User: The target is a HIT family protein from the Terrabacteria group: MARMARMSPDNPYLVAELETGYAVLGDNQHIPGYTIFLSKTCAPELHELPPAVRSRFLEEMALVAEATFRACAPRKLNYELLGNSVSHLHWHLFPRYADDPNPTWPVWNNEAWMNAPKLTAIDPGELAAMRDRIRAALEALRQA

My starting design is a 73-residue minibinder: SEEEEEEEEFVEEMREKGEELFEKIKNSDNPSKEYDEAFQEGHREMEEYIEEHGESKPVLNAFLNVFLRLIPL

Folding the sequences together gives this model.
Amino acid sequence: MARMARMSPDNPYLVAELETGYAVLGDNQHIPGYTIFLSKTCAPELHELPPAVRSRFLEEMALVAEATFRACAPRKLNYELLGNSVSHLHWHLFPRYADDPNPTWPVWNNEAWMNAPKLTAIDPGELAAMRDRIRAALEALRQA
Amino acid sequence: SEEEEEEEEFVEEMREKGEELFEKIKNSDNPSKEYDEAFQEGHREMEEYIEEHGESKPVLNAFLNVFLRLIPL
Repeated sequence: MARMARMSPDNPYLVAELETGYAVLGDNQHIPGYTIFLSKTCAPELHELPPAVRSRFLEEMALVAEATFRACAPRKLNYELLGNSVSHLHWHLFPRYADDPNPTWPVWNNEAWMNAPKLTAIDPGELAAMRDRIRAALEALRQA
Repeated sequence: SEEEEEEEEFVEEMREKGEELFEKIKNSDNPSKEYDEAFQEGHREMEEYIEEHGESKPVLNAFLNVFLRLIPL
């Protein structure tokens, strides 16, 4: 008898809170496992972070990226720090699968992904399962 | 309960701020500034809530739903 409202406290997009950022699933899962590492610090450029924060942010991004790779088993992971629309630091982590129609081009050339409805074309149960797989991989990495 | 009512009020206020932010960004010539100002204020308010009332998944979720919805390129 679980209701969607009662399941809202466990955000299906939130993979984990880290020291310097939030690891979250992107709101467009036409590419399964698309993950964002959203900085807690407002800065428009990586080099504007205080050095200790920047070092930790990069380390944590790499951990999130490795967790995403393990959970998704893609052919390749793309790491993108762009910020052209809103400059608040956030990493895009795109799993690139074997069936990718444009495998040598950025995701932004993929019409199906670009035109997919935001907030998901994926079943809520599948979304939570993807989050949980990445979360479990991240926890394993943090304990090593 | 009274604690649940305070939590729900924070969540609703954050949601309302998120709708205002969404509209501001759509019409802004500086969406980065609007995003960052809202992020700093919202994050500070959430941290103050947590310091006073303890951890709250609904509060964290409300904050993140605002900024996830606006996924910057």

Where does it sit?

Model: Its second and third helices lie against target strands bearing Y22 and V24, and loops including L14, C42 and V86 to H88. All structures and outcomes here come from modelling, so they are plausible but untested by experiment.

User: Binder N65, in helix 3, only grazes target N11. Would ordering N65R give me a better binder?

Model: Yes, a better one is predicted, and it becomes the working design. The arginine finds no lasting partner on the target, so the contacts don't explain the gain.

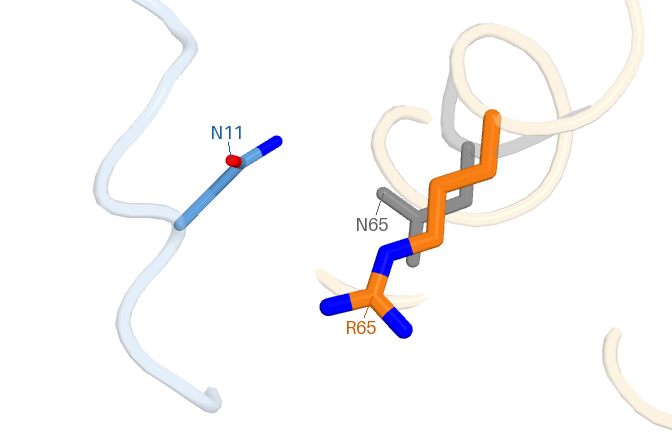
N65R near target N11, with the old side chain gray, the new one orange and target residues blue. Throughout, dashed lines are the polar contacts of just the one model drawn; a bond that most other predictions lack is treated as absent in the text.

User: Binder I50, in helix 2, has no stable hold on the target. Does I50R hurt binding?

Model: No, it is predicted to help, and joins the working design. The arginine forms a salt bridge with target E17, probably supplying attraction that isoleucine cannot.

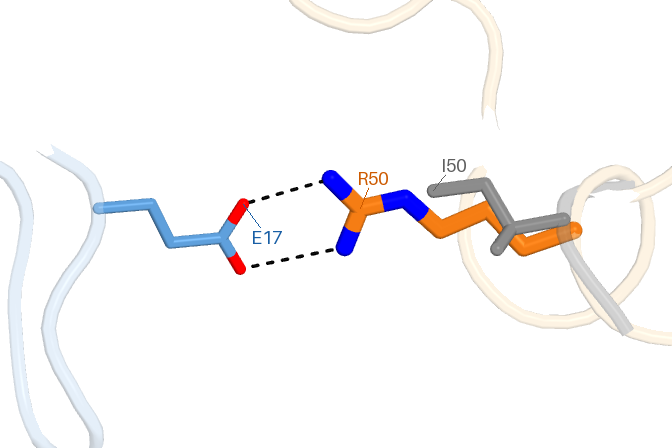
I50R with target E17.

User: Besides that bridge, binder L68 in helix 3 rests on target V24. What happens with R50N+L68I?

Model: Predicted binding gets weaker, so neither is kept. I68 adds contact with target I36 and L38, but N50 gives up the bridge, and binder L73 loses a backbone hydrogen bond to target H90. The missing bridge is a likely cost, though the two mutations aren't separated.

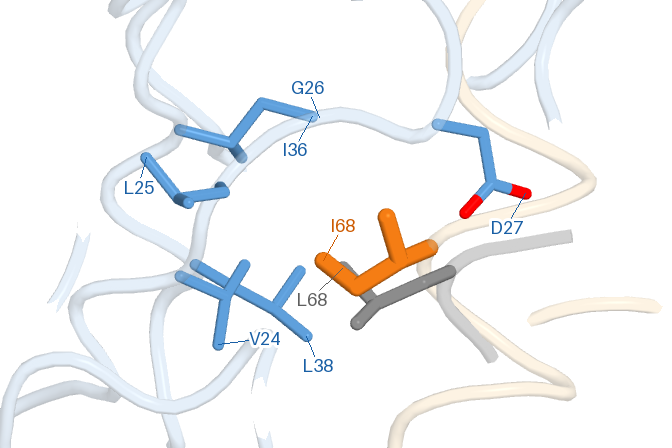
L68I with target V24, I36 and L38.

User: Binder E7, in helix 1, pairs with target R6, and I71, in helix 3, touches target V86 and H90. Should E7F+I71V be avoided?

Model: Yes, computed binding drops, and we leave both out. F7 cannot make the salt bridge, and the shorter V71 keeps H90 but loses V86. Either loss could be responsible.

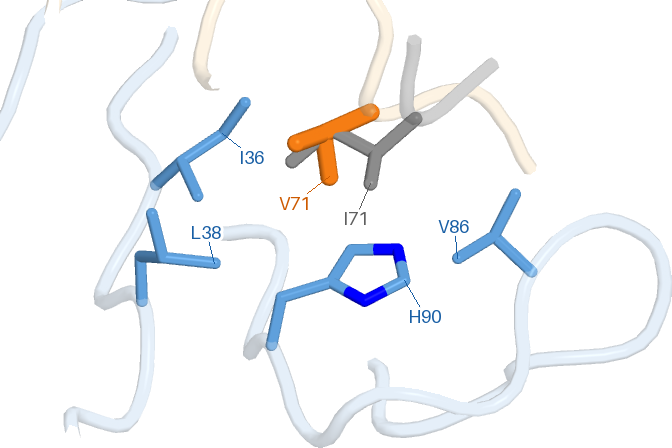
I71V with target V86 and H90.

User: Binder Y35, in helix 2, lies against target V86 and H88. Y35M: good idea or bad?

Model: Bad idea; predicted binding drops sharply, so tyrosine stays. Methionine holds V86 but not H88, the binder shifts, and its D36 also loses a hydrogen bond to H88. The broad aromatic ring probably seats this helix against the loop.

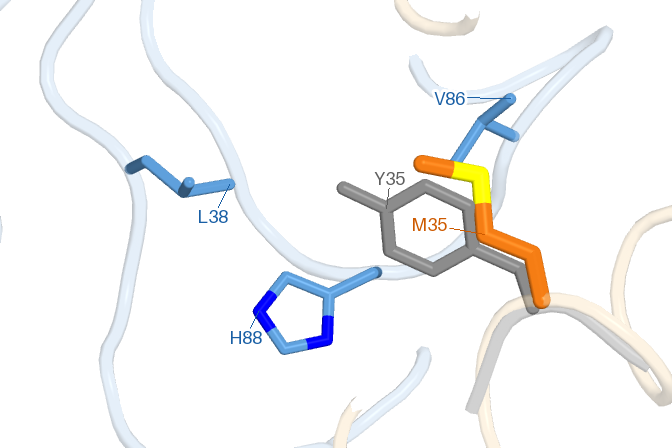
Y35M with target V86 and H88.

User: Binder S1, at the chain's tip, makes no regular contact. Would S1Q+Y35Q, also replacing that ring on target V86 and H88, give a better binder?

Model: No, a far worse one is predicted, and it is set aside. Q1 stays uninvolved, while Q35 keeps only V86. The binder moves again, and its D36 loses target C42 and H88. The resemblance to Y35M suggests the missing ring is the main cause.

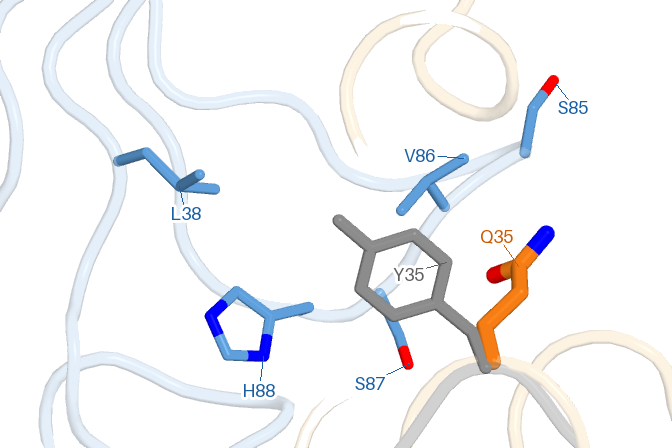
Y35Q with target V86, S87 and H88.

User: Back to binder L68, on target V24. Does L68V hurt binding?

Model: No, it helps in the model, and enters the working design. Valine still touches V24, but the binder repositions: its R65 now bridges to target D27, and its F39 and L73 gain target L38 and M114 respectively, though L73's bond to H90 goes. The smaller side chain may let the helix settle more favorably.

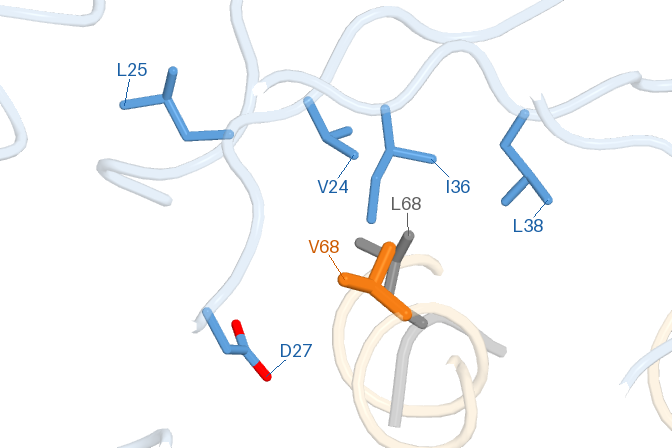
L68V with target V24, D27 and L38.

User: Binder F39, in helix 2, nestles among target L38, K40, C42 and H88. What happens with F39Y?

Model: Predicted binding is roughly unchanged, so we keep phenylalanine. Tyrosine hydrogen-bonds to the backbone of target S39 and K40 but loses L38 and C42, while neighboring hydrogen bonds rearrange. Gains and losses seem to cancel.

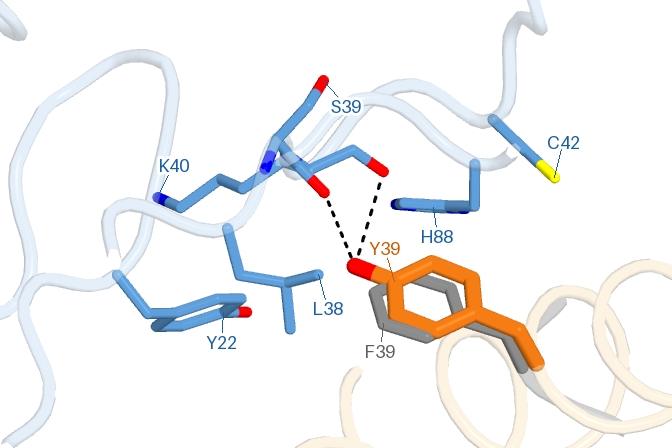
F39Y with target L38, S39, K40, C42 and H88.

User: Binder P72, ending helix 3, touches target S85. Should P72R be avoided?

Model: Not necessarily; it is predicted to be neutral, and isn't adopted. R72 bridges to target D27, but binder R65 loses its own bridge there, and the new charge sits near positive target K118. Binder L73 also leaves target W108 and M114. The bridge probably just compensates.

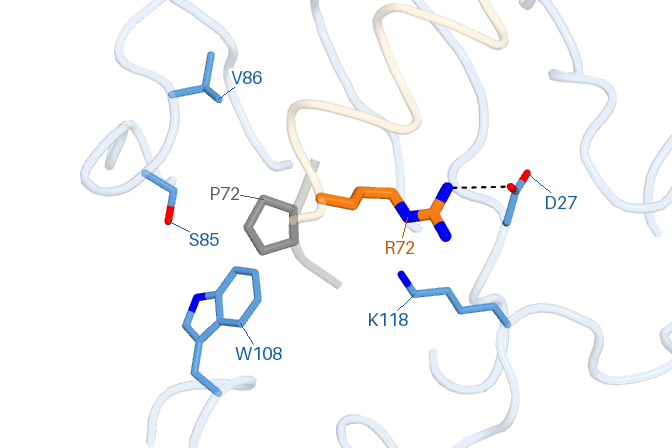
P72R with target D27, S85 and K118.

User: Binder N61, in helix 3, leans on target N11. Is N61S a good or bad idea?

Model: Neither, really. Modelled binding holds steady, and asparagine stays. Serine keeps the contact and hydrogen-bonds to N11, so either small polar residue seems adequate.

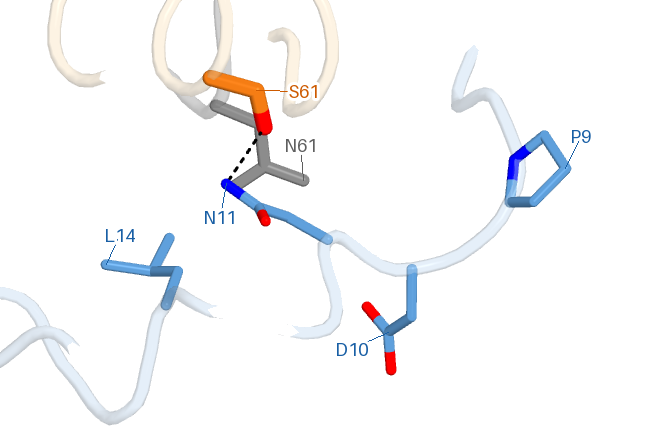
N61S with target N11.

User: Binder F63, also in helix 3, meets target Y22. Would F63Y give me a better binder?

Model: No, an equivalent one is expected, so the working design stands. The ring still meets Y22, while binder H43 loses its contacts there. The hydroxyl finds no target partner and apparently adds little.

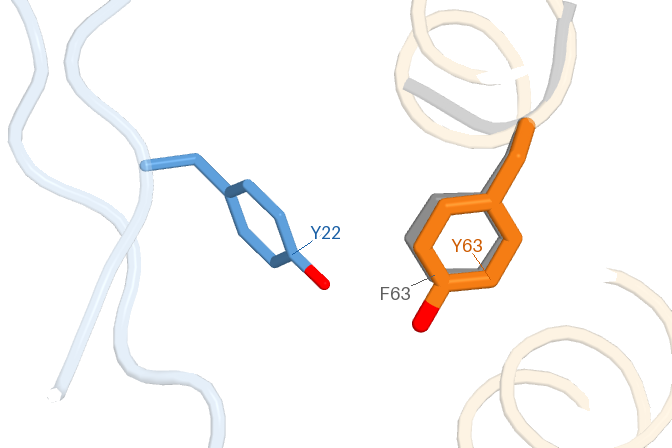
F63Y with target Y22.

User: Binder R65 now touches target Y13 and bridges to D27. Does R65E hurt binding?

Model: Yes, it is predicted to hurt, so arginine remains. Glutamate loses both contacts, and binder I71 slips off target I36. A negative charge is probably a poor match near D27.

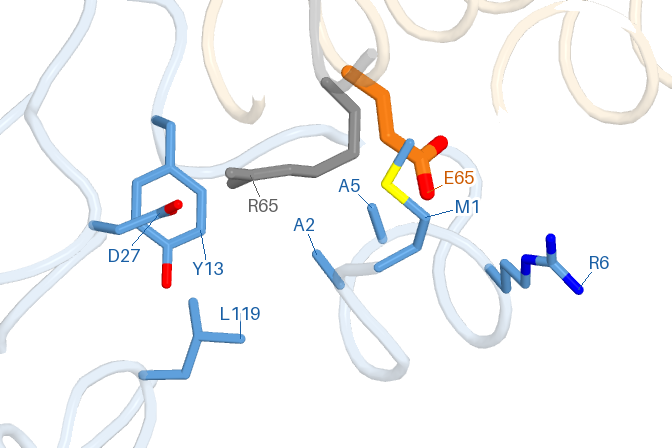
R65E with target Y13 and D27.

User: Binder L60, in helix 3, covers target L14 and Y22. What happens with L60M?

Model: Nothing really, by the prediction, and we stay with leucine. Methionine keeps both contacts and reaches target E17. This patch appears to accept either hydrophobic shape.

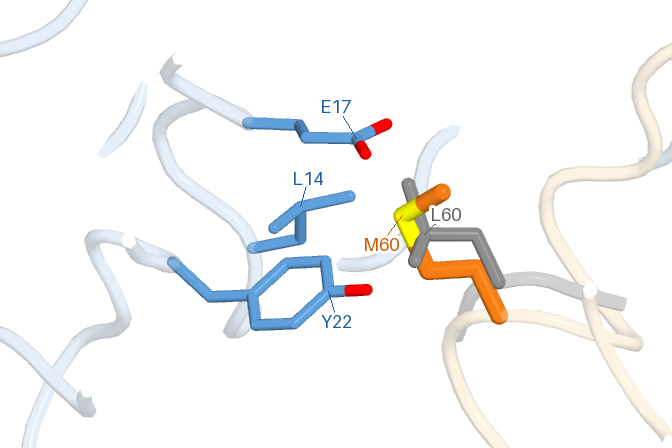
L60M with target L14, E17 and Y22.

User: Binder S32, in helix 2, hydrogen-bonds to the side chain and backbone of target S87. Should S32I be avoided?

Model: Yes, predicted binding falls, so serine is retained. Isoleucine touches S87 but has no hydroxyl to bond with it, and binder D36 loses its bond to target H88. This loop seems to need polar partners here.

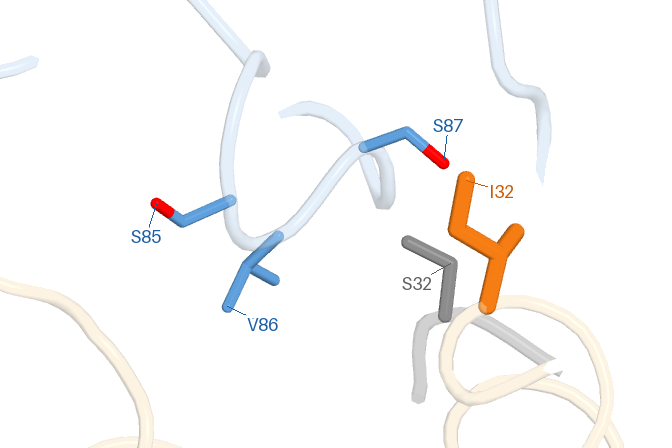
S32I with target S85, V86 and S87.

User: Binder L64, in helix 3, sits on target L14 and Y22, and the terminal L73 touches target N28, F94, W108 and M114. L64K+L73F: good or bad?

Model: Bad; computed binding falls steeply, and both are discarded. K64 leaves Y22 and lies against target Y13, L14 and V24, while F73 keeps only W108. Putting a charge on a greasy patch is probably costly, but the lost terminal packing could matter too.

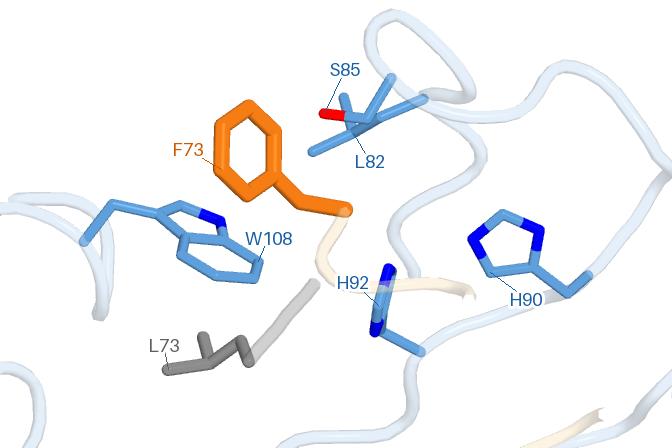
L73F with target H90, H92 and W108, the old binder overlaid on the new pose.

User: Binder H43, in helix 2, touches and hydrogen-bonds to target Y22, and P72 rests on target S85. Would ordering H43L+P72Q give me a better binder?

Model: Yes, the prediction is better, and both join the working design. L43 only brushes target Y22 and K40. Q72 fits against target G26, D27 and I36, hydrogen-bonding to D27's side chain and backbone and, through its own backbone, to target K118. Binder L73 loses target W108 and M114. A neutral amide may suit this spot between opposite charges, but neither mutation is tested alone.

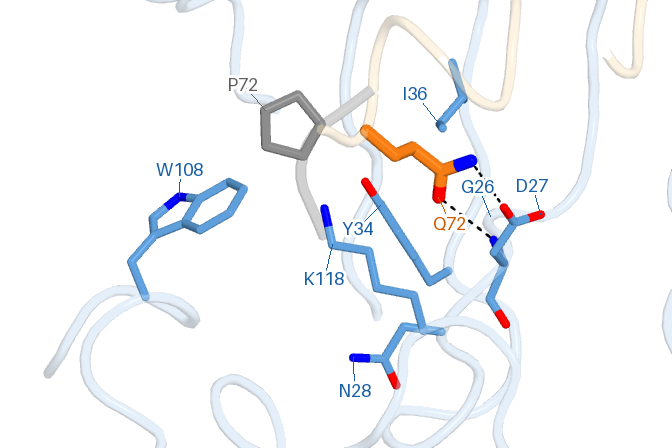
P72Q with target G26, D27, I36 and K118.

User: Which design is best overall?

Model: That one, H43L+I50R+N65R+L68V+P72Q, has a confidently modelled interface and is predicted to bind far better than the start: SEEEEEEEEFVEEMREKGEELFEKIKNSDNPSKEYDEAFQEGLREMEEYREEHGESKPVLNAFLRVFVRLIQL

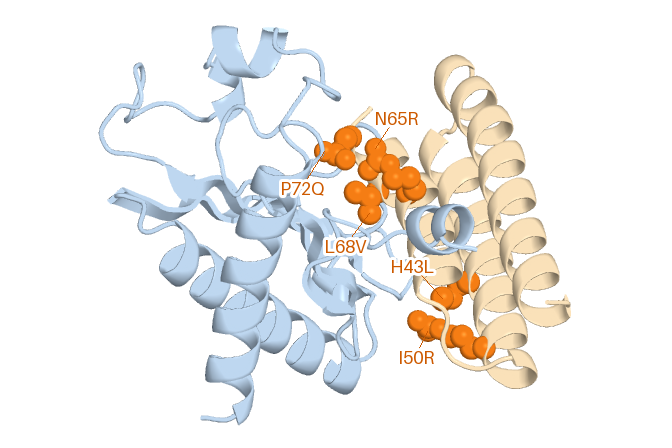
The final complex, with the target pale blue, the binder pale orange and mutated side chains as orange spheres.

User: So what does this target want from a binder?

Model: In helix 2, the predictions favor tyrosine at 35 against target V86 and H88, flanked by hydrogen-bonding S32 and D36, with an aromatic ring at 39. In helix 3, they favor hydrophobic residues at 60, 63 and 64 over the target's L14 and Y22 patch, and a compact valine at 68 on target V24. Arginines at 50 and 65 complement target E17 and D27. Glutamine at 72 is favored together with leucine at 43, while 39, 60, 61 and 63 tolerate the conservative swaps tried.

They argue against methionine or glutamine at 35, isoleucine at 32 and a negative charge at 65. Less certainly, since these come in pairs, avoid lysine at 64, phenylalanine at 73, shortening I71 or giving up the salt bridges from binder E7 and R50.